# An antibody Fv against 2-iminobutanoate/2-iminopropanoate deaminase

The target is 2-iminobutanoate/2-iminopropanoate deaminase from Alphaproteobacteria: MLIRRNPETVAAPPNGRYSHSVETPENSRWLHIAGQVGIKPDGTIPNTIEEQDDQVWKNTMLVLENAGFGPDDIVKMTIYSTDPNCIDSHMENRKKYLNEGKMPATTWLNISSLATPALLIEMEAVAAKKV

Our starting Fv, numbered sequentially along each chain: VH: QVQLQQSDAELVKPGASVKISCKASGYTFTEYAMHWAKQKPEQGLEWIGYIFPDDGYTKYNEKFKGKATLTADKSSSTAYMQLNSLTSEDSAVYFCKRVPEDHWGQGTTLTVSS VL: DIQMTQSPASLSVSVGETVTITCRASENIDDDLAWYQQKQGKSPQLLVYAASKLADGVPSRFSGSGSGTQYSLKINSLQSEDFGSYYCQHNEMLPLTFGGGTRLEIK

Backbone model:
Amino acid sequence: MLIRRNPETVAAPPNGRYSHSVETPENSRWLHIAGQVGIKPDGTIPNTIEEQDDQVWKNTMLVLENAGFGPDDIVKMTIYSTDPNCIDSHMENRKKYLNEGKMPATTWLNISSLATPALLIEMEAVAAKKV
Amino acid sequence: QVQLQQSDAELVKPGASVKISCKASGYTFTEYAMHWAKQKPEQGLEWIGYIFPDDGYTKYNEKFKGKATLTADKSSSTAYMQLNSLTSEDSAVYFCKRVPEDHWGQGTTLTVSS
Amino acid sequence: DIQMTQSPASLSVSVGETVTITCRASENIDDDLAWYQQKQGKSPQLLVYAASKLADGVPSRFSGSGSGTQYSLKINSLQSEDFGSYYCQHNEMLPLTFGGGTRLEIK
């Protein structure tokens, strides 16, 4: 079971939308998830960052499922966004995919571009579960 | 205007191979995936796969792996689908389609006859 | 693979009637569904994407609805040019399967 901590000596994550730390149990198996981008199954890229964000989550969930992991096993996420104004909508949207009280450690970065201009958001993750 | 011009109808014998072309114009060929679909008379449509012409990346419907091979020639803005080891079950109309937006080729009829 | 079950397989109707065609997915497709119209001897044409959004140039008598596993295409006040075949297709995961089609014939 992952141990999620928000020490009182550090300002609380706004609305509990992430954890300051996530500790893994002994004898864990690990899954390193490459950055997922908002490309739909037919190879198209939606025009809005909100649509791409949702697709990024769907793609991440499929990668987890393929390896026998679930959303509660996510330890750390790093999100790369080209739109500094979308962090609140992303954090709200993650509630569709993640369980309350089980939020991963999270880093949000505003960047100038991703691999192509059409890509607006990318998310990489690390997951762990006891063997 | 986006146009997808497919090669002419083919009549071939069982066991042969065929290569169907889809020539694109009116857009930047390398920026969009090219999809292929099969339609038999009285049966619906089946998705075959797609190719990204920029790097040649492909995805296939598992049913068509080994049957279909998708390629693209960037210099001529032409996508190709090769169908191998033809049988009567391969007789169909084949379409190319660019996504997003609704742009289909006119279809290529393949008849496999002994 | 996600299976798409489309009904009815065929339908005979008169001009001016209202028609509903349904498409059931074997699992949730989260509104990642398109509807196509295909007239005899022609390529398919997109009518609806994202379950309910009309493609450019599609008359407002067409509408898509549904969620989860159940989706519908409705044609209000059917016109003579609306006869042909209709297909749904999902875009939730590969392979991108189509429904079996609905042939809409003049009565």

The structures and effects we discuss come from a prediction model, and real binding may differ.

## The light-chain loops and their heavy-chain neighbors

We begin in CDR-L3 with light Asn91Arg and light Met93Asp. Asn91 rests against the target's Asp42 and hydrogen-bonds to both its side chain and its backbone, while Met93 only grazes the target's Pro41 and Leu62. The pair ranks far worse, with no reliable pose. Arginine sounds like a natural partner for aspartate, but it may be too long for a spot where asparagine fits closely. The new charge at 93 could also contribute.

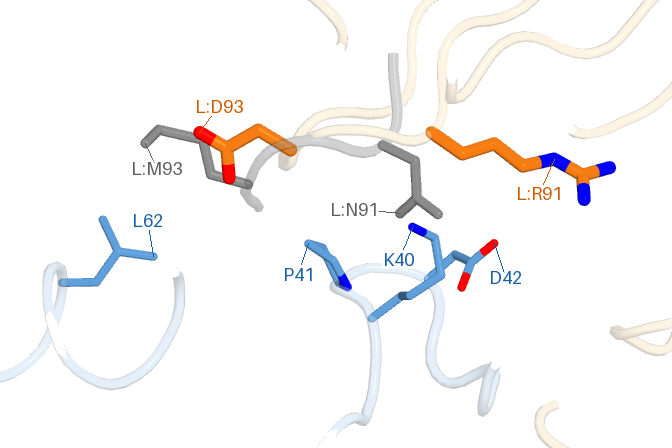
Light Asn91Arg and Met93Asp, with old side chains in gray, new ones in orange, and the target's Lys40, Pro41, Asp42 and Leu62 in blue. In every panel, a dashed line is a polar contact in that particular model; some don't hold up in repeat predictions, and the text doesn't count them.

Our second step combines heavy Val99Phe with light Asp32Asn. Val99, in CDR-H3, lies against the target's Thr44, and Asp32, in CDR-L1, forms salt bridges with the target's Lys40 and Lys58. Predicted affinity is much lower, and the model cannot place the antibody with confidence. Neutralizing Asp32 gives up both bridges, and a phenyl ring may crowd Thr44. Either could be enough.

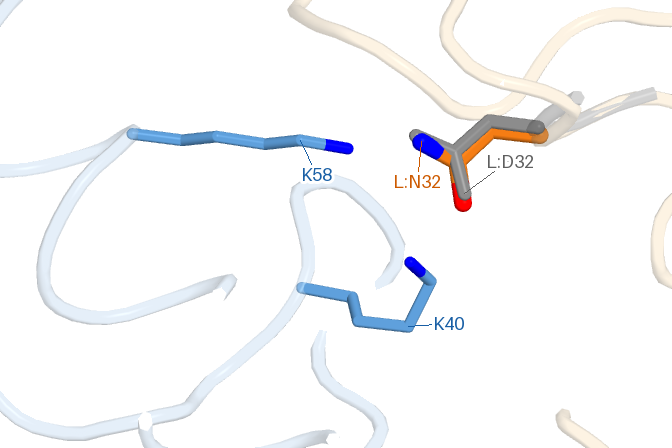
Light Asp32Asn, laid onto the earlier design's pose, with the target's Lys40 and Lys58.

Now take heavy Ala33Asn and heavy Tyr50Asn. Ala33, in CDR-H1, just brushes the target's Asp42, while Tyr50, in CDR-H2, packs against it. This variant ranks about the same, so we keep the starting design. Asn33 lightly touches the target's Asp42 and Gly43, Asn50 makes no lasting contact, and heavy Val99 now reaches Asp42. Those small gains may offset the missing ring.

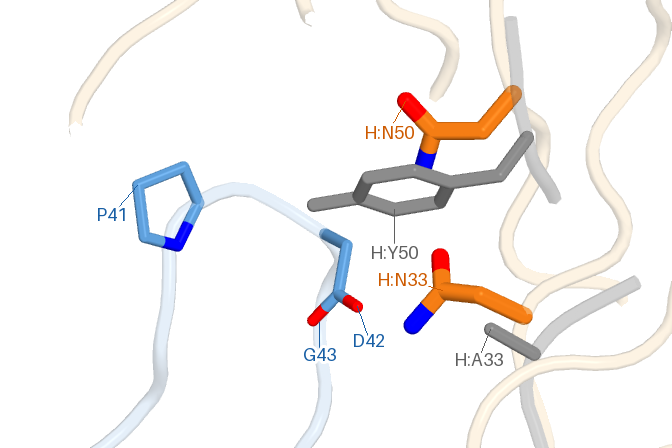
Heavy Tyr50Asn and Ala33Asn beside the target's Pro41, Asp42 and Gly43.

Back in CDR-L3, we have light Met93Lys and light Leu96Ile. Met93 sits at the edge of the target's Pro41 and Leu62, and Leu96 presses on its Asp42. Together they underperform badly in silico and yield no dependable complex. Isoleucine branches closer to the backbone than leucine does, which could spoil the fit around Asp42, though this step alone cannot separate the edits.

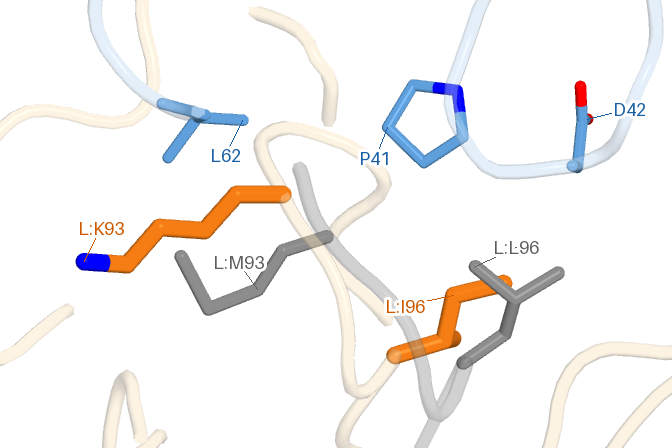
Light Leu96Ile and Met93Lys near the target's Pro41, Asp42 and Leu62.

## The heavy-chain loops and the target's Asp42 to Thr44

Step five pairs heavy Pro100His with light Lys53Tyr. Pro100 packs against the target's Thr44 from CDR-H3, while Lys53, in CDR-L2, has only a glancing contact with the target's Glu51. The combination is computed to be highly unfavorable, and no clear pose emerges. Proline restrains the backbone, so replacing it may loosen this short loop. Losing a positive charge near Glu51 might also cost something.

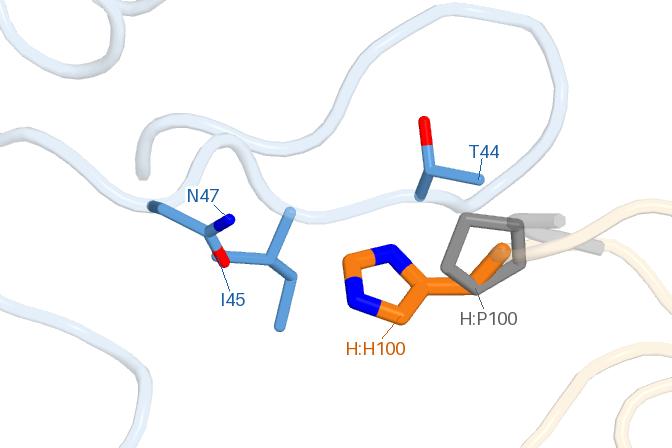
Heavy Pro100His with the target's Thr44, Ile45 and Asn47.

Next come heavy His35Arg and heavy Tyr50Met. Both original residues pack on the target's Asp42, and His35 also hydrogen-bonds to its backbone. The design ranks far worse, and its placement becomes uncertain. We have already seen Tyr50 replaced without much cost in one setting, so suspicion leans toward Arg35, which probably cannot reproduce histidine's short-range hydrogen bond.

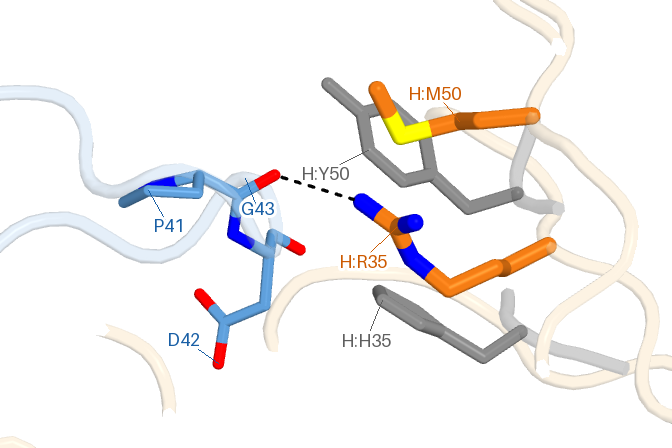
Heavy His35Arg and Tyr50Met around the target's Pro41, Asp42 and Gly43.

What about heavy Pro100Leu with light Glu92Gln? Pro100 lies on the target's Thr44, and Glu92, in CDR-L3, makes a salt bridge with the target's Lys58. Predicted affinity is far lower, with no trustworthy pose to inspect. Leucine keeps the nonpolar character but lacks proline's rigidity, and glutamine keeps the size but lacks the charge. We cannot tell which loss matters more.

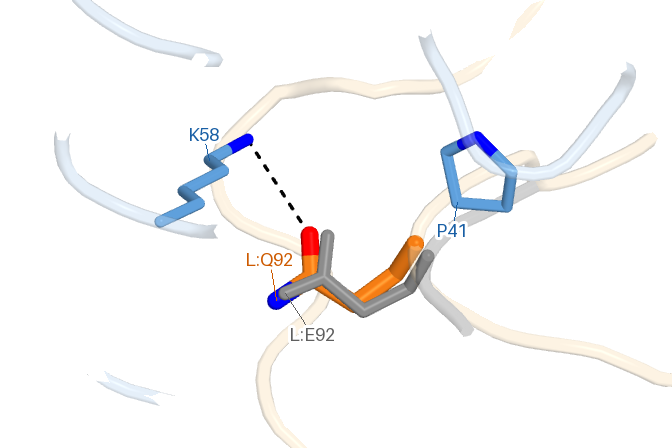
Light Glu92Gln next to the target's Pro41 and Lys58.

Step eight brings heavy Ala33Ile together with light Met93Lys. Both old residues make only faint contact, Ala33 with the target's Asp42 and Met93 with its Pro41 and Leu62. This variant outperforms the starting design in silico and becomes the best design so far, so both edits go forward.

Ile33 now packs on the target's Gly43, Lys93 lies against its Leu62, and light Glu92 adds packing on its Lys58. Glycine leaves the backbone exposed, which plausibly suits a larger nonpolar neighbor, and lysine's hydrocarbon stem can cover a leucine. Since Lys93 is tolerated here, Leu96Ile becomes the likelier problem in step four.

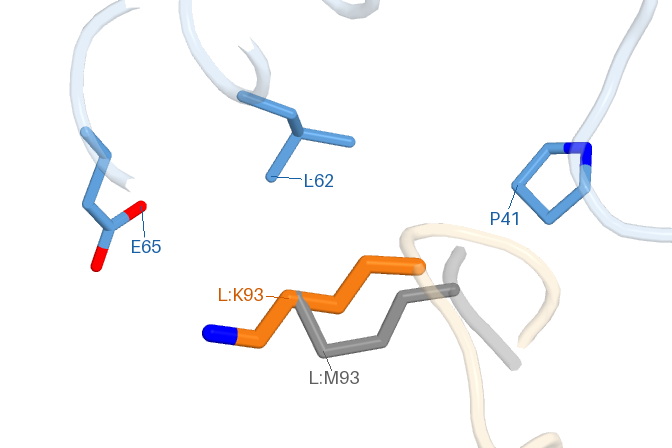
Light Met93Lys with the target's Pro41, Leu62 and Glu65.

On this new background, we try heavy Val99Ser and heavy Pro100Lys, replacing two CDR-H3 residues that pack on the target's Thr44. The result ranks far worse, and the model settles on no convincing arrangement. A likely reading is that two polar side chains strip away the nonpolar surface facing Thr44, while the loop also loses its proline.

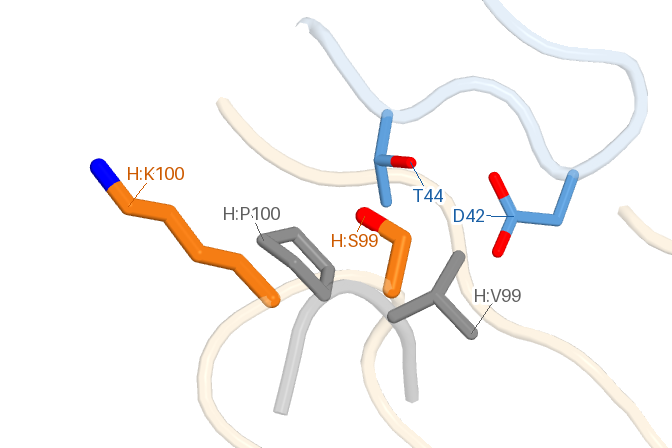
Heavy Val99Ser and Pro100Lys beside the target's Asp42 and Thr44.

## Both sides of the target's Lys40 to Thr44 loop

In step ten, the edits are heavy Tyr50Arg and light Asp32Lys. Tyr50 rests on the target's Asp42, and Asp32 bridges its Lys40 and Lys58. They are computed to be strongly unfavorable, leaving no credible pose. A lysine at 32 would face two other lysines, turning attraction into repulsion. That is a plausible cause, although Arg50 may fit poorly too.

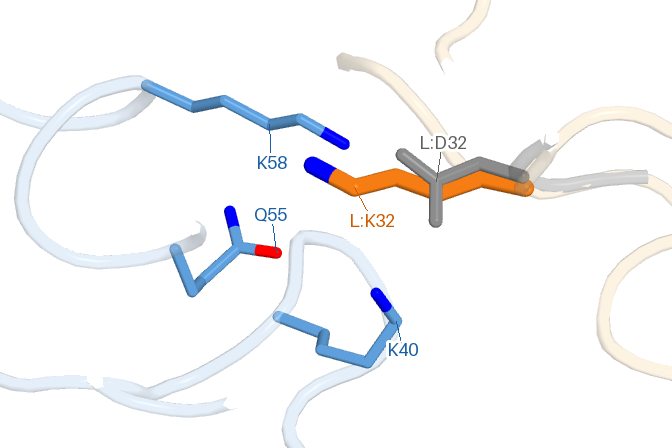
Light Asp32Lys, laid onto the earlier design's pose, with the target's Lys40, Gln55 and Lys58.

Now heavy Pro100Thr accompanies light Asn91Arg. Pro100 contacts the target's Thr44, while Asn91 packs on its Pro41 and Asp42 and keeps both hydrogen bonds to Asp42. Against the best design so far, this underperforms by a wide margin in silico, and the pose is unresolved. Every replacement of either residue has accompanied a steep drop, which suggests that their shapes matter, but none was made alone.

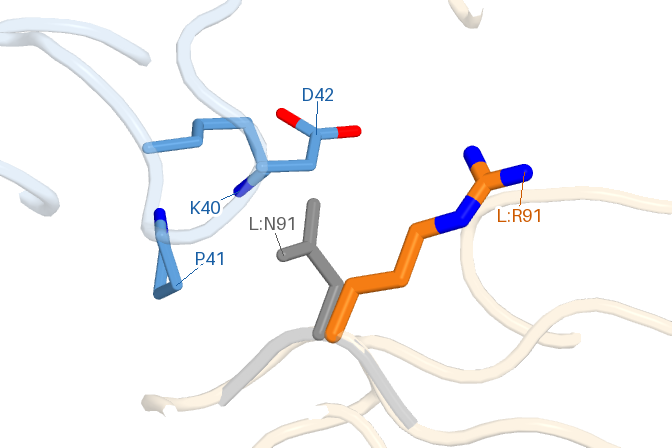
Light Asn91Arg, laid onto the earlier design's pose, with the target's Lys40, Pro41 and Asp42.

Consider heavy Tyr50Asn with light Leu94Tyr. Tyr50 packs on the target's Asp42, and Leu94, in CDR-L3, covers its Pro41. Predicted affinity comes out much lower, without a reliable complex. Asn50 was tolerated in step three, so the bulky Tyr94 is a natural suspect. However, Asn50 then had asparagine at heavy 33 and now has isoleucine, so the comparison is imperfect.

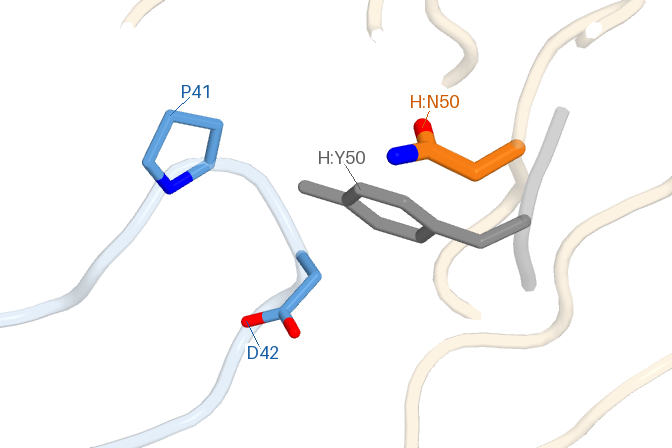
Heavy Tyr50Asn near the target's Pro41 and Asp42.

Step thirteen is heavy Asp54Ser with heavy Val99Phe. This Asp54, in CDR-H2, has no consistent contact with the target, whereas Val99 touches the target's Thr44. The variant ranks far worse and cannot be placed confidently. Phe99 has now appeared in two steep drops, here beside an edit outside the contact surface, so the ring is probably too large.

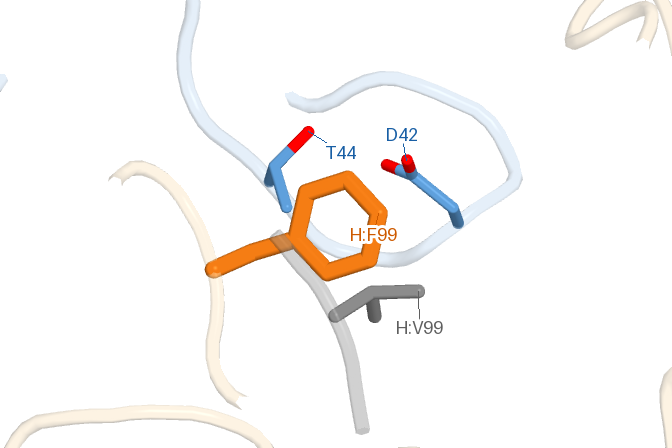
Heavy Val99Phe with the target's Asp42 and Thr44.

## CDR-H3 and the contacts around the target's Lys58

We move to heavy Val99Ile and light Asp32Glu. Val99 packs on the target's Thr44, and Asp32 pairs with its Lys40 and Lys58. This combination is computed to be favorable, and we carry both edits into the new best design so far.

Ile99 reaches the target's Asp42 as well as Thr44, heavy Ile33 gains contact with Thr44, and Glu32 preserves both salt bridges. Each edit adds one carbon while keeping the chemistry. That seems to fill space without the crowding we suspected for phenylalanine, though we cannot divide the credit.

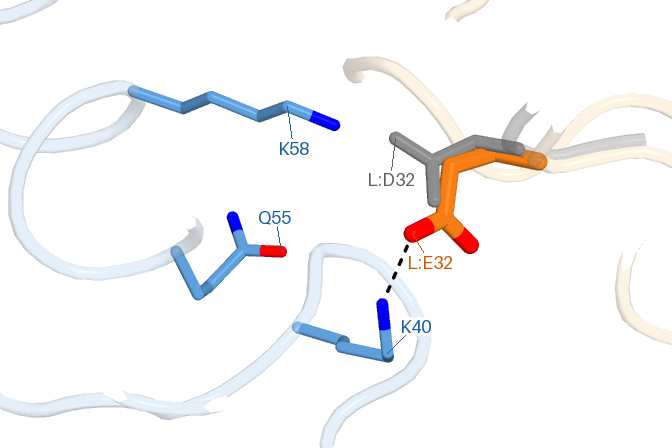
Light Asp32Glu with the target's Lys40, Gln55 and Lys58.

Then come light Asp30Leu and light Glu92Arg. Asp30, in CDR-L1, packs on the target's Lys58 and forms salt bridges with its Lys58 and Lys96, but also sits near the target's negatively charged Asp54. Glu92 both packs on Lys58 and pairs with its charge. The variant ranks better, and it takes over as the best design so far, with both edits kept.

Leu30 packs on Lys58 and hydrogen-bonds to it through its own backbone. Arg92 hydrogen-bonds to the backbone of Lys58 and lies against both Lys58 and the target's Leu62. Light Glu32 also gains packing on Lys58. There are costs: light Leu96 loses a contact with the target's Pro41, and light Glu27 now sits near the like charge of the target's Glu65.

Why might giving up salt bridges pay? Exposed bridges are often worth little, Glu32 still pairs with Lys58, and the repulsion from the target's Asp54 is gone. The added packing and hydrogen bonds may outweigh the losses. This also makes Pro100Leu the stronger suspect in step seven.

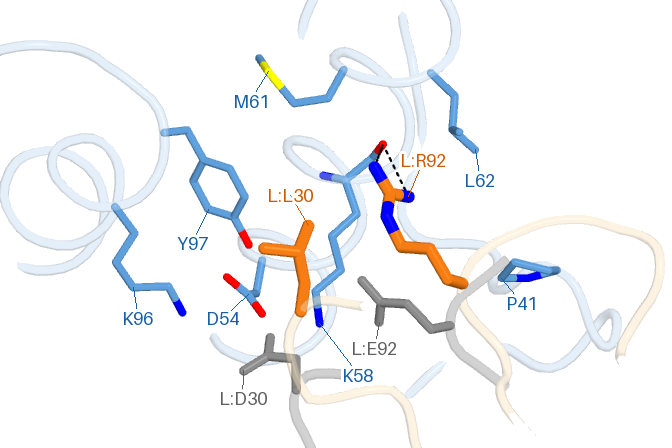
Light Asp30Leu and Glu92Arg among the target's Pro41, Asp54, Lys58, Met61, Leu62, Lys96 and Tyr97.

Step sixteen combines heavy Tyr50Met with light Asn91Ser. Tyr50 now packs on the target's Asp42 and Gly43, and Asn91 holds Asp42 through packing and two hydrogen bonds. The pair underperforms severely in silico, with no secure pose. Serine is probably too short to maintain those bonds, so both a longer and a shorter replacement for Asn91 look doubtful. Met50 may share the blame.

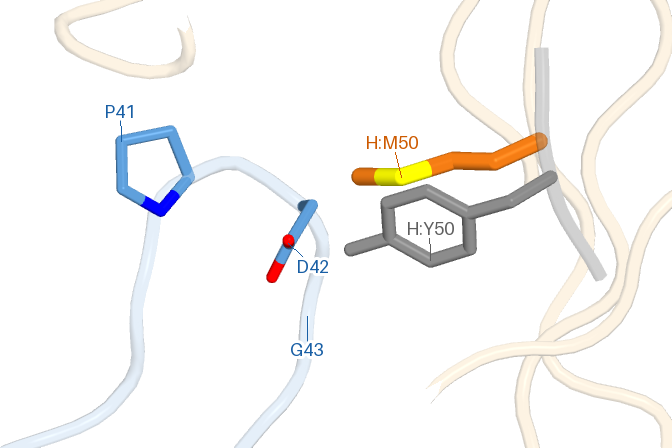
Heavy Tyr50Met beside the target's Pro41, Asp42 and Gly43.

## The whole interface

The best design overall comes from step fifteen. It carries heavy Ala33Ile and Val99Ile, with light Asp30Leu, Asp32Glu, Glu92Arg and Met93Lys. It ranks far better than the start and has a confidently predicted interface, in which light Lys93 also forms a salt bridge with the target's Glu65.

Here is its sequence: VH: QVQLQQSDAELVKPGASVKISCKASGYTFTEYIMHWAKQKPEQGLEWIGYIFPDDGYTKYNEKFKGKATLTADKSSSTAYMQLNSLTSEDSAVYFCKRIPEDHWGQGTTLTVSS VL: DIQMTQSPASLSVSVGETVTITCRASENILDELAWYQQKQGKSPQLLVYAASKLADGVPSRFSGSGSGTQYSLKINSLQSEDFGSYYCQHNRKLPLTFGGGTRLEIK

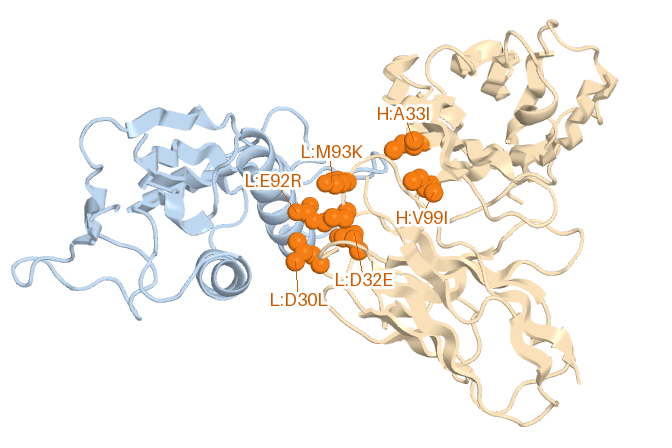
The final complex, with the target in pale blue, the binder in pale orange, and side chains that differ from the start as orange spheres.

So what does this target want? The predictions favor a close fit around its Lys40 to Thr44 loop. Heavy His35 and light Asn91 hydrogen-bond to Asp42, light Leu96 and heavy Tyr50 pack against it, and light Leu94 covers Pro41. Medium-sized nonpolar side chains suit this loop, with isoleucines at heavy 33 and 99 joining heavy Pro100 against Thr44.

On the target's neighboring helix, the predictions favor an acid at light 32, bridging Lys58 to the loop's Lys40. Around it, they favor leucine at light 30 against Lys58, and long basic side chains at light 92 and 93 that cover Leu62, with Lys93 reaching Glu65.

They disfavor designs that remove the charge at light 32, replace heavy Pro100 or light Asn91, reshape light Leu96, put aromatic rings at heavy 99 or light 94, or crowd Asp42 with arginine. Because every step changes two residues, each of these preferences remains an inference.